User: What surface does this minibinder cover on YhcF, a GntR-family DNA-binding transcriptional regulator from Corynebacterium?

Target sequence: MQTQTPLFRQVARLLEDGILDGEYTPGSAVPSSIWLSSFHGINPATARRGLNELIARGILIARRGQPAIVAPDAITALVASRKEELPAALAPLIDEATRVNMTQEELLELVSRVAESRGLYAVQG

Starting binder: QFILIPPSEYKRILKKASGKKRENIEKAFDNYQKYLYEADDYLDEIMEKVEEGEEDSEEGQKLIEQLKQSIEQSQRYAQEYVEAVRNQ

In silico complex, binder last:
């Protein structure tokens, strides 16, 4: 049985989502590990490990005795890395579509409908 | 009973405060955060000791005590913040 995403990576992902969603803007501080631990009810070391992952990736900039801040290029880097994840996220969808004999055209139409219902609209051209 | 002060709440409250009340709120929040981030530094050092298998050493135990004290200080200032916000 494959294990779930490690909890420290879930913490890192929550912070990434906050950055992408505009809750934490470039140059602004993120919460401390102790604050995150208390708010989410998780082990302090686990919360700290999640923050340290983002520092190691250059998404956050560490400052001793001060809050870590969102790096100036964090959003650009996160958008790029999240787009790189999309093909793998599609694999189970493609496998299921194949199993039920959908054509590529049918699948693309389905994706377009679902995307529009969720606010992702086609661009011109 | 850990007191959590969301940064968004602090910003909203600070905008509405003025004079001595604003100063008291700002000082309490700044100290609350200072000690939370100091606690983060101790936590990093503790995690290094754990990785080395030395969490039970005299130095490791001292770091754990320092972490506890930093958290206690942050909570003392969190209480001061609550009182400063509450006072009219």
């Amino acid at each position: 049985m494959q294990t779930q995403t490690p909890l420290f990576r879930q913490v890192a992902r929550l912070l990434e989502d906050g950055i992408l969603d505009g809750e934490y803007t470039p140059g602004s501080a993120v919460p401390s590990s102790i604050w995150l631990s208390s708010f989410h009810g998780i082990n302090p070391a686990t919360a700290r490990r999640g923050l340290n992952e983002l520092i190691a990736r250059g998404i956050l900039i560490a400052r001793r005795g001060q809050p870590a801040i969102v790096a100036p290029d964090a959003i650009t880097a996160l958008v790029a890395s999240r787009k790189e994840e999309l093909p793998a996220a599609l694999a189970p969808l493609i496998d299921e579509a194949t199993r039920v004999n959908m054509t590529q055209e049918e699948l693309l139409e389905l994706v377009s409908r679902v995307a529009e219902s969720r606010g992702l609209y086609a661009v011109q051209g | 009973q850990f007191i959590l002060i969301p940064p968004s709440e602090y910003k909203r409250i600070l905008k509405k405060a003025s004079g001595k009340k604003r100063e008291n709120i700002e000082k309490a929040f700044d100290n609350y955060q200072k000690y939370l981030y100091e606690a983060d530094d101790y936590l990093d050092e503790i995690m290094e000791k754990v990785e080395e298998g030395e969490e039970d050493s005299e130095e490791g135990q001292k770091l754990i005590e320092q972490l506890k004290q930093s958290i206690e200080q942050s909570q003392r200032y969190a209480q001061e913040y609550v009182e400063a916000v509450r006072n009219q």

Model: It covers a helical patch of the target containing Ile34, Trp35, Ser38 and Phe39, a second running from Pro44 through Arg48 to Asn52, and loops around Ser32 and Gly65 to Pro67. The binder meets these mainly with its second helix and N-terminal loop. All structures and binding effects here come from computation, not measurement.

User: Tell me whether the binder's Leu4Ser+Asp41Ala+Ile71Leu variant gains or loses affinity.

Model: It loses a great deal of predicted affinity, and no reliable complex emerges. Originally, loop residue Leu4 rests on the target's Trp35, Ser38 and Phe39, Asp41 hydrogen-bonds to the target's Gly65 backbone, and Ile71 meets its Ile34. Small, polar serine seems ill suited to that aromatic patch, but any of the substitutions could be responsible.

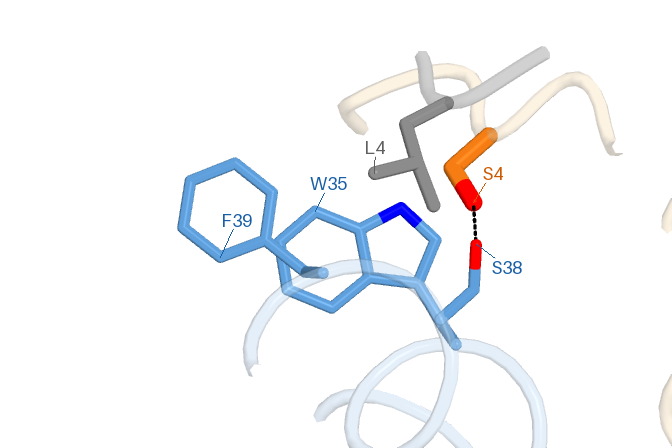
Leu4Ser beside target Trp35, Ser38 and Phe39, with the old side chain gray, the new one orange and target residues blue. In every panel, a dashed line is a polar contact in that particular model; the discussion ignores those that don't recur across predictions.

User: Say we engineer Asp44Thr into the binder. Gain, loss, or no real change?

Model: A large predicted loss. From the second helix, Asp44 forms a salt bridge with the target's Arg48 and a hydrogen bond with its Asn52. Neutral threonine only grazes Arg48, so the missing polar pairing probably explains the drop.

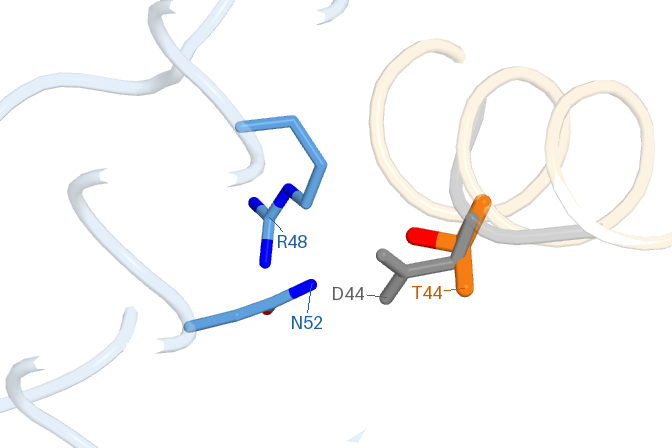
Asp44Thr with target Arg48 and Asn52.

User: I'm deciding whether to order Tyr32Glu+Tyr37Leu+Asp44Asn. Is it better or worse than the running best?

Model: Far worse, by prediction. Glu32 loses the tyrosine's hydrogen bond to the target's Trp35. Leu37 gives up one to the target's Val30 backbone, though it lies against Gly65, Gln66 and Pro67. Asn44 still bonds to the target's Asn52 but lacks the charge for a salt bridge with Arg48. These effects cannot be separated.

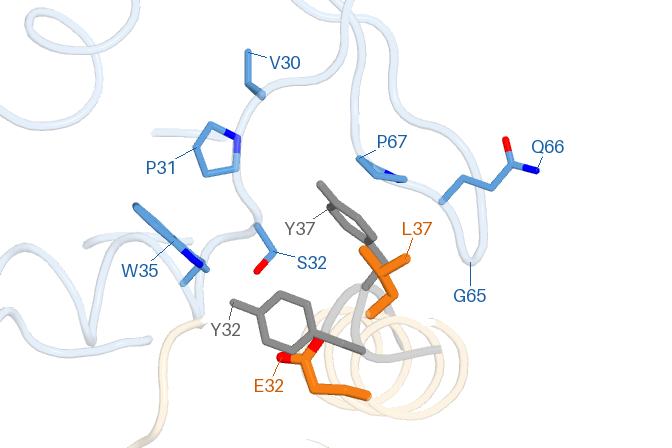
Tyr37Leu and Tyr32Glu with target Val30, Ser32, Trp35 and Gly65 to Pro67.

User: Does Tyr32His on its own gain or lose affinity?

Model: It loses predicted affinity. Like glutamate, histidine finds no lasting contact from this second-helix position, and the binder's Leu36 also comes off the target's Trp35. Tyrosine's longer reach may be what allows the hydrogen bond to that tryptophan.

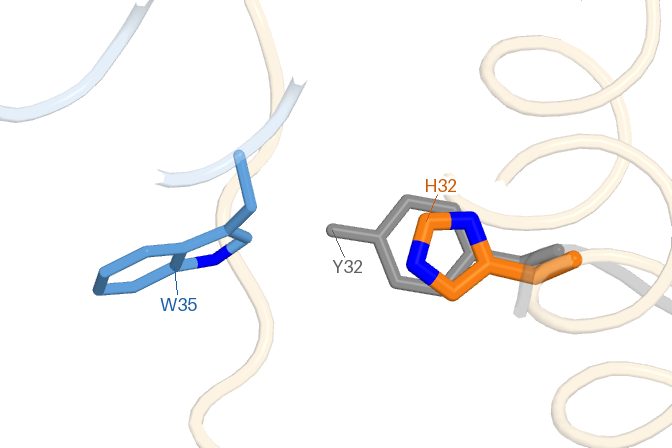
Tyr32His beside target Trp35.

User: Suppose we put in Leu43Ser. Gain, loss, or no real change?

Model: A large computed loss, with no dependable binding arrangement. Leu43, on the second helix, nestles against the target's Pro44 and Arg48. Proline's ring and arginine's stem offer nonpolar surface that serine is probably too small and polar to cover.

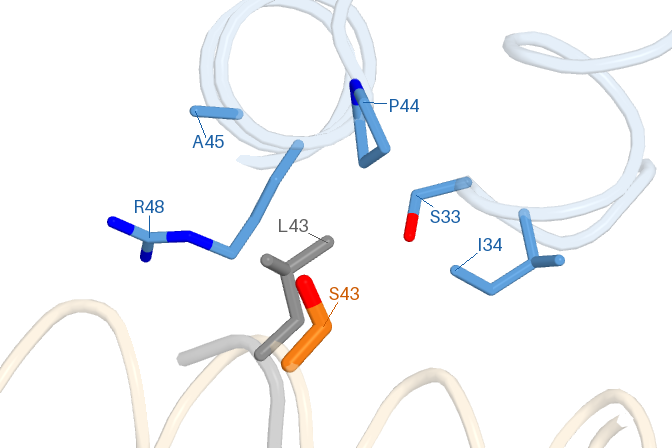
Leu43Ser near target Pro44, Ala45 and Arg48.

User: Would Ile5Thr+Pro6Phe+Asp40Gln bind better or worse than the running best?

Model: Far worse in the prediction, which settles on no clear complex. Loop residues Ile5 and Pro6 only brush the target's Trp35. Asp40, however, hydrogen-bonds to the target's Ser33 side chain and the Ser33 and Ile34 backbone, and pairs with Arg48. Longer, uncharged glutamine is the natural suspect, though it is not tested alone.

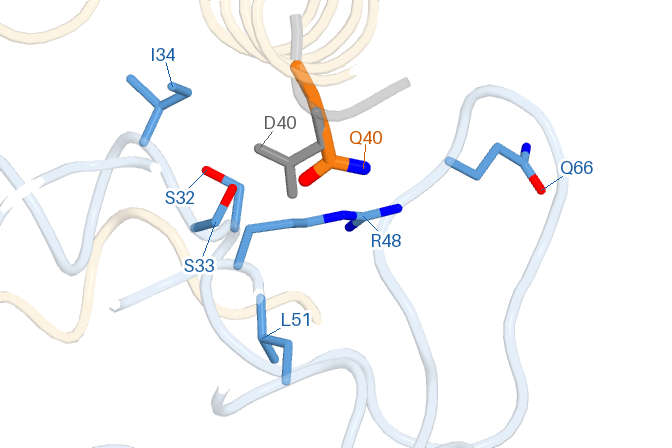
Asp40Gln among target Ser32, Ser33, Ile34 and Arg48.

User: Tell me whether Ile5Thr+Pro6Leu+Met47Trp gains or loses affinity.

Model: It is predicted to lose heavily, with the binder's placement uncertain. Flexible Met47, on the second helix, fits against the target's Ala45, Arg48 and Arg49. A rigid tryptophan might crowd that site, but the loop substitutions could also contribute.

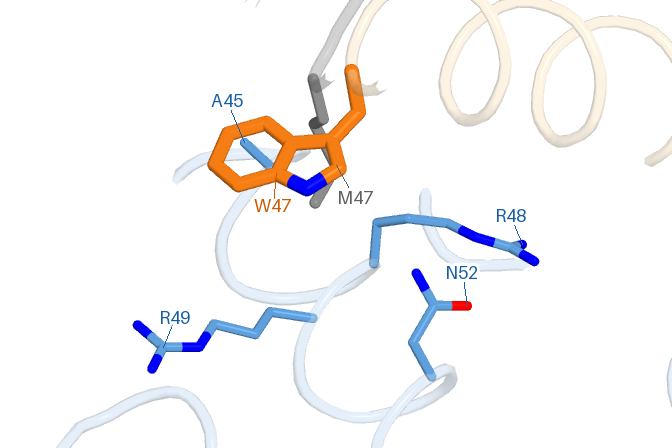
Met47Trp with target Ala45, Arg48 and Arg49.

User: Say we introduce Tyr37Met+Asp41Tyr+Glu45Lys. Gain, loss, or no real change?

Model: A large modelled loss. Met37 lies along the target's Gly65 to Pro67 loop without the tyrosine's bond to Val30, and Tyr41 forfeits the aspartate's bond to the target's Gly65. Binder position 45 makes no stable contact either way. The binder's Leu36 also leaves the target's Trp35, suggesting a wider shift with no single identifiable cause.

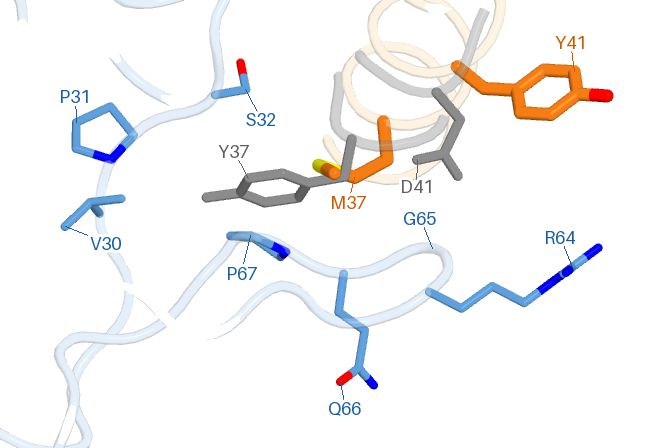
Tyr37Met and Asp41Tyr near target Val30, Ser32 and Gly65 to Pro67.

User: I'm considering Tyr37Ala. Better or worse than the running best?

Model: Better; predicted binding improves, and it becomes the running best. Alanine gives up the hydrogen bond to the target's Val30 but sits against Gly65, Gln66 and Pro67. The binder's Ile5 gains a backbone hydrogen bond to the target's Trp35, and Asp40 now also packs against its Arg48. A small, helix-friendly residue may let the binder settle more snugly. Leucine and methionine reach the same loop, but their accompanying substitutions prevent a fair comparison.

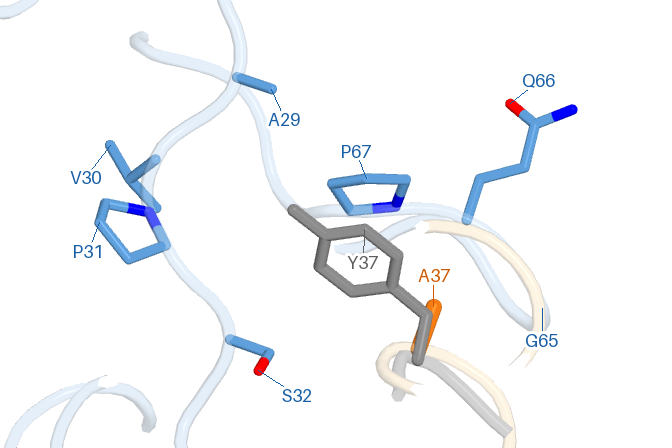
Tyr37Ala with target Val30, Ser32 and Gly65 to Pro67.

User: With Ala37 carried forward, does Asp41Glu gain or lose affinity?

Model: Neither; predicted affinity is about the same, so Asp41 stays. Glutamate keeps the hydrogen bond to the target's Gly65 backbone, suggesting that this spot on the second helix accepts a carboxylate of either length.

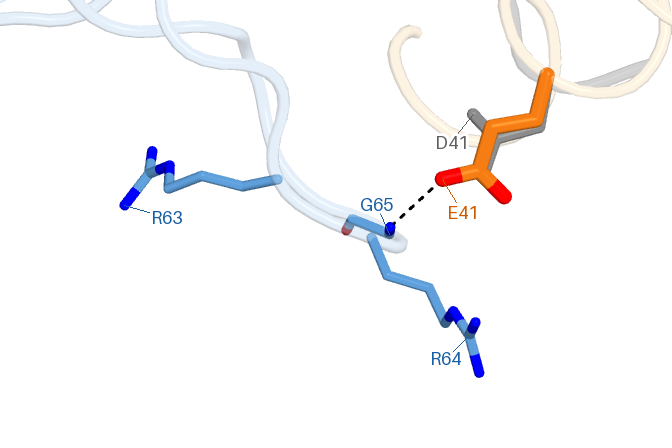
Asp41Glu near target Arg63, Arg64 and Gly65.

User: Suppose we make Leu36Ala. Gain, loss, or no real change?

Model: A predicted loss. From the second helix, Leu36 covers the target's Ile34 and Trp35, whereas alanine just skims its Ser32. The binder also loses hydrogen bonds from Ile5 to target Trp35 and from Asp40 to the target's Ile34 backbone. Leucine's hydrophobic packing may hold these neighbors in position.

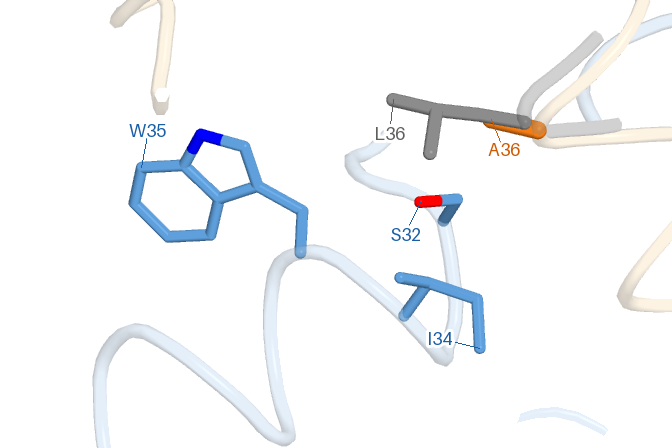
Leu36Ala with target Ser32, Ile34 and Trp35.

User: If I order Leu36Met+Asp40Tyr+Met47Phe, should it bind better or worse than the running best?

Model: Far worse, according to the prediction, with no trustworthy complex. This design alters the packing against the target's Ile34 and Trp35, the polar network at its Ser33 and Arg48, and the fit beside its Ala45. Bulky, neutral tyrosine seems a poor stand-in for Asp40, but its share of the loss is unknown.

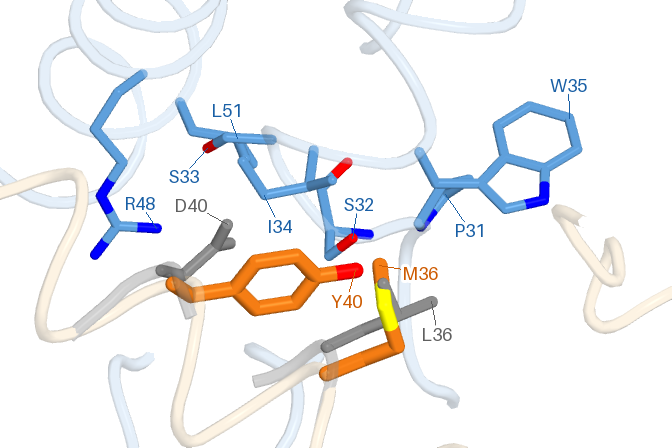
Asp40Tyr and Leu36Met, laid onto the earlier design's pose, near target Ser33, Ile34, Trp35 and Arg48.

User: Tell me whether Asp40Ser alone gains or loses affinity.

Model: It loses much of its predicted affinity. The binder docks differently, with Ser40 touching the target's Ile42 and hydrogen-bonding to its Asn43, in place of the network at Ser33, Ile34 and Arg48. Aspartate's compact, charged group therefore seems to anchor the original arrangement, consistent with the glutamine and tyrosine designs.

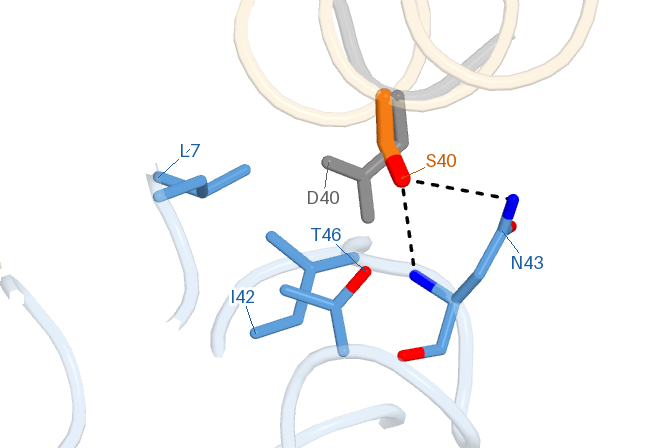
Asp40Ser, with the old binder laid onto the new pose, near target Ile42, Asn43 and Thr46.

User: Say we engineer in Phe2His+Leu4Asn+Leu36Ile. Gain, loss, or no real change?

Model: A large computed loss, with no convincing fit to the target. In the binder's loop, Phe2 covers the target's Ile34 and Ser38, and Leu4 its Trp35, Ser38 and Phe39. Polar replacements probably suit this largely hydrophobic surface poorly, though isoleucine's different branching at binder position 36 could matter too.

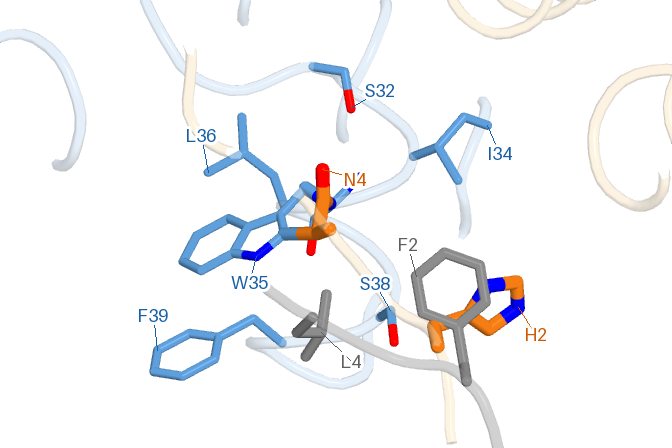
Leu4Asn and Phe2His with target Ile34, Trp35, Ser38 and Phe39.

User: I'm weighing Leu4Met+Lys34Arg+Leu43Met. Better or worse than the running best?

Model: Far worse predicted binding, despite the conservative chemistry. Met4 keeps leucine's partners, and the binder's Arg34 only grazes the target's Gly65 and Gln66. Met43 trades the target's Pro44 for Ala45 while staying on Arg48. Hydrogen bonds from Ile5 to target Trp35 and from Asp40 to the target's Ile34 backbone disappear. Shape may matter, but these contacts do not fully explain so large a drop.

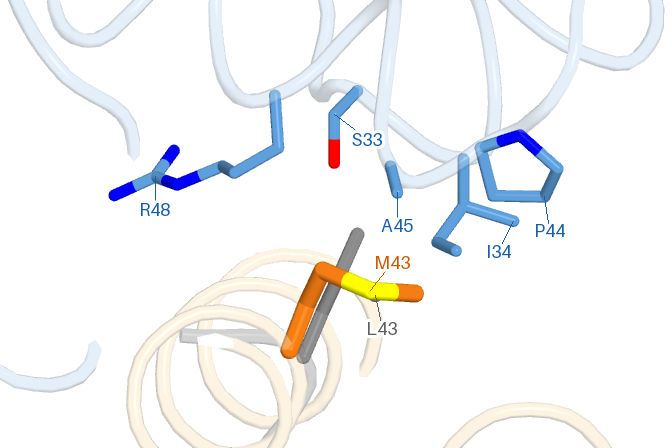
Leu43Met near target Pro44, Ala45 and Arg48.

User: Does Met47Gln gain or lose affinity?

Model: It loses modelled affinity. In the running best, Met47 rests on the target's Ala45 and Arg48, while glutamine hardly reaches Ala45. The two side chains are similar in length, so methionine's nonpolar character probably matters.

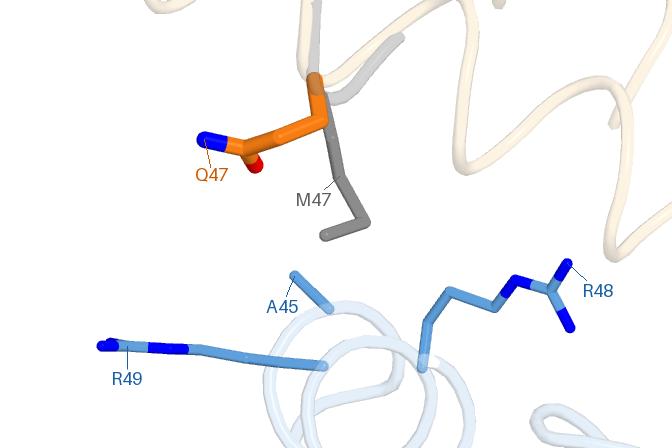
Met47Gln with target Ala45, Arg48 and Arg49.

User: Suppose we introduce Pro6Leu by itself. Gain, loss, or no real change?

Model: No real change is predicted, so Pro6 stays. This loop proline now rests on the target's Trp35, and leucine reaches Phe39 as well, without evident benefit. That tolerance suggests the loss with Ile5Thr+Pro6Leu+Met47Trp owes more to its other substitutions.

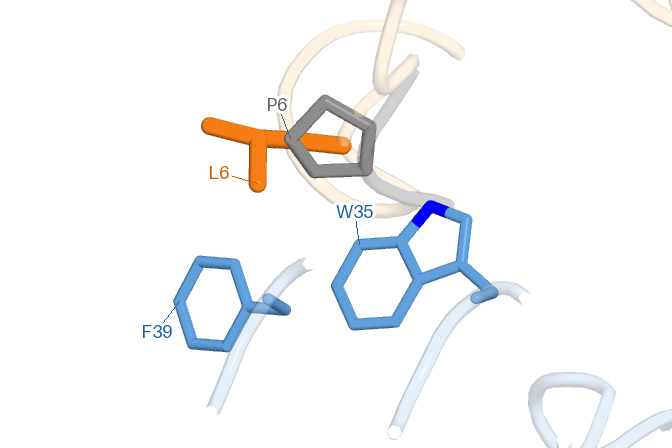
Pro6Leu beside target Trp35 and Phe39.

User: I'm deciding on Phe2Met+Glu38Ile+Leu67Met. Does it bind better or worse than the running best?

Model: Better; predicted binding improves, and all three are kept. Met2 stays on the target's Ile34 but leaves its Ser38. On the second helix, Ile38 packs against the target's Gly65, where glutamate had no lasting contact. On the third, Met67 only brushes the target's Ile34, as leucine does. The added packing at Gly65 is a plausible benefit, but no substitution can be credited individually.

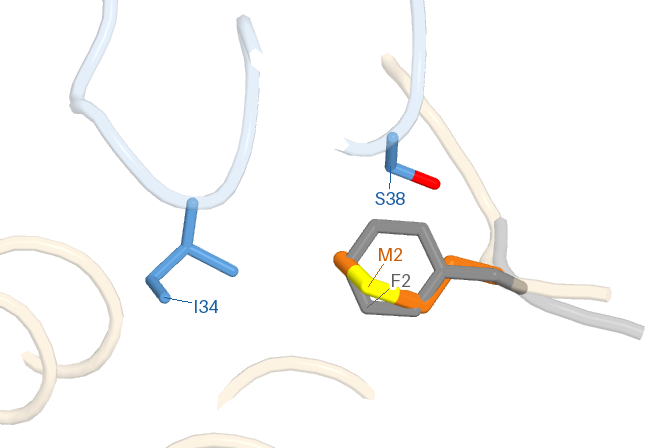
Phe2Met with target Ile34 and Ser38.

User: Which design is best overall?

Model: The one carrying Phe2Met+Tyr37Ala+Glu38Ile+Leu67Met. It is predicted to bind far better than the starting binder, with a confidently modelled interface.

Its sequence: QMILIPPSEYKRILKKASGKKRENIEKAFDNYQKYLAIADDYLDEIMEKVEEGEEDSEEGQKLIEQMKQSIEQSQRYAQEYVEAVRNQ

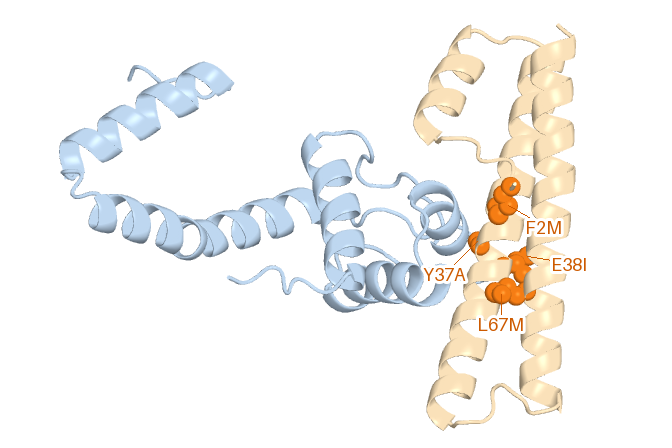
The whole final complex, with the target pale blue, the binder pale orange and side chains that differ from the start as orange spheres.

User: What does this target want from a binder?

Model: The predictions favor an acidic anchor surrounded by well-fitted hydrophobic side chains. The binder's Asp40 and Asp44 both pair with the target's Arg48, with Asp40 also bonding to Ser33 and the Ile34 backbone, and Asp44 to Asn52. Beside them, the binder's Leu43 and Met47 cover the target's Pro44, Ala45 and Arg48.

At the target's Ile34 and Trp35 patch, they favor leucine at binder position 36 and a hydrogen-bonding tyrosine at 32. Nonpolar residues at 2 and 4 also seem suitable, though that evidence comes from combined substitutions. Facing the target's Gly65 to Pro67 loop, alanine is preferred to tyrosine at binder position 37, either acid serves at 41, and isoleucine at 38 may help.

The predictions argue against removing either anchoring charge, shortening the binder's Tyr32 or Leu36, or making its positions 43 and 47 polar. Large aromatics at 40 and 47 also look risky, although they appear only alongside other substitutions.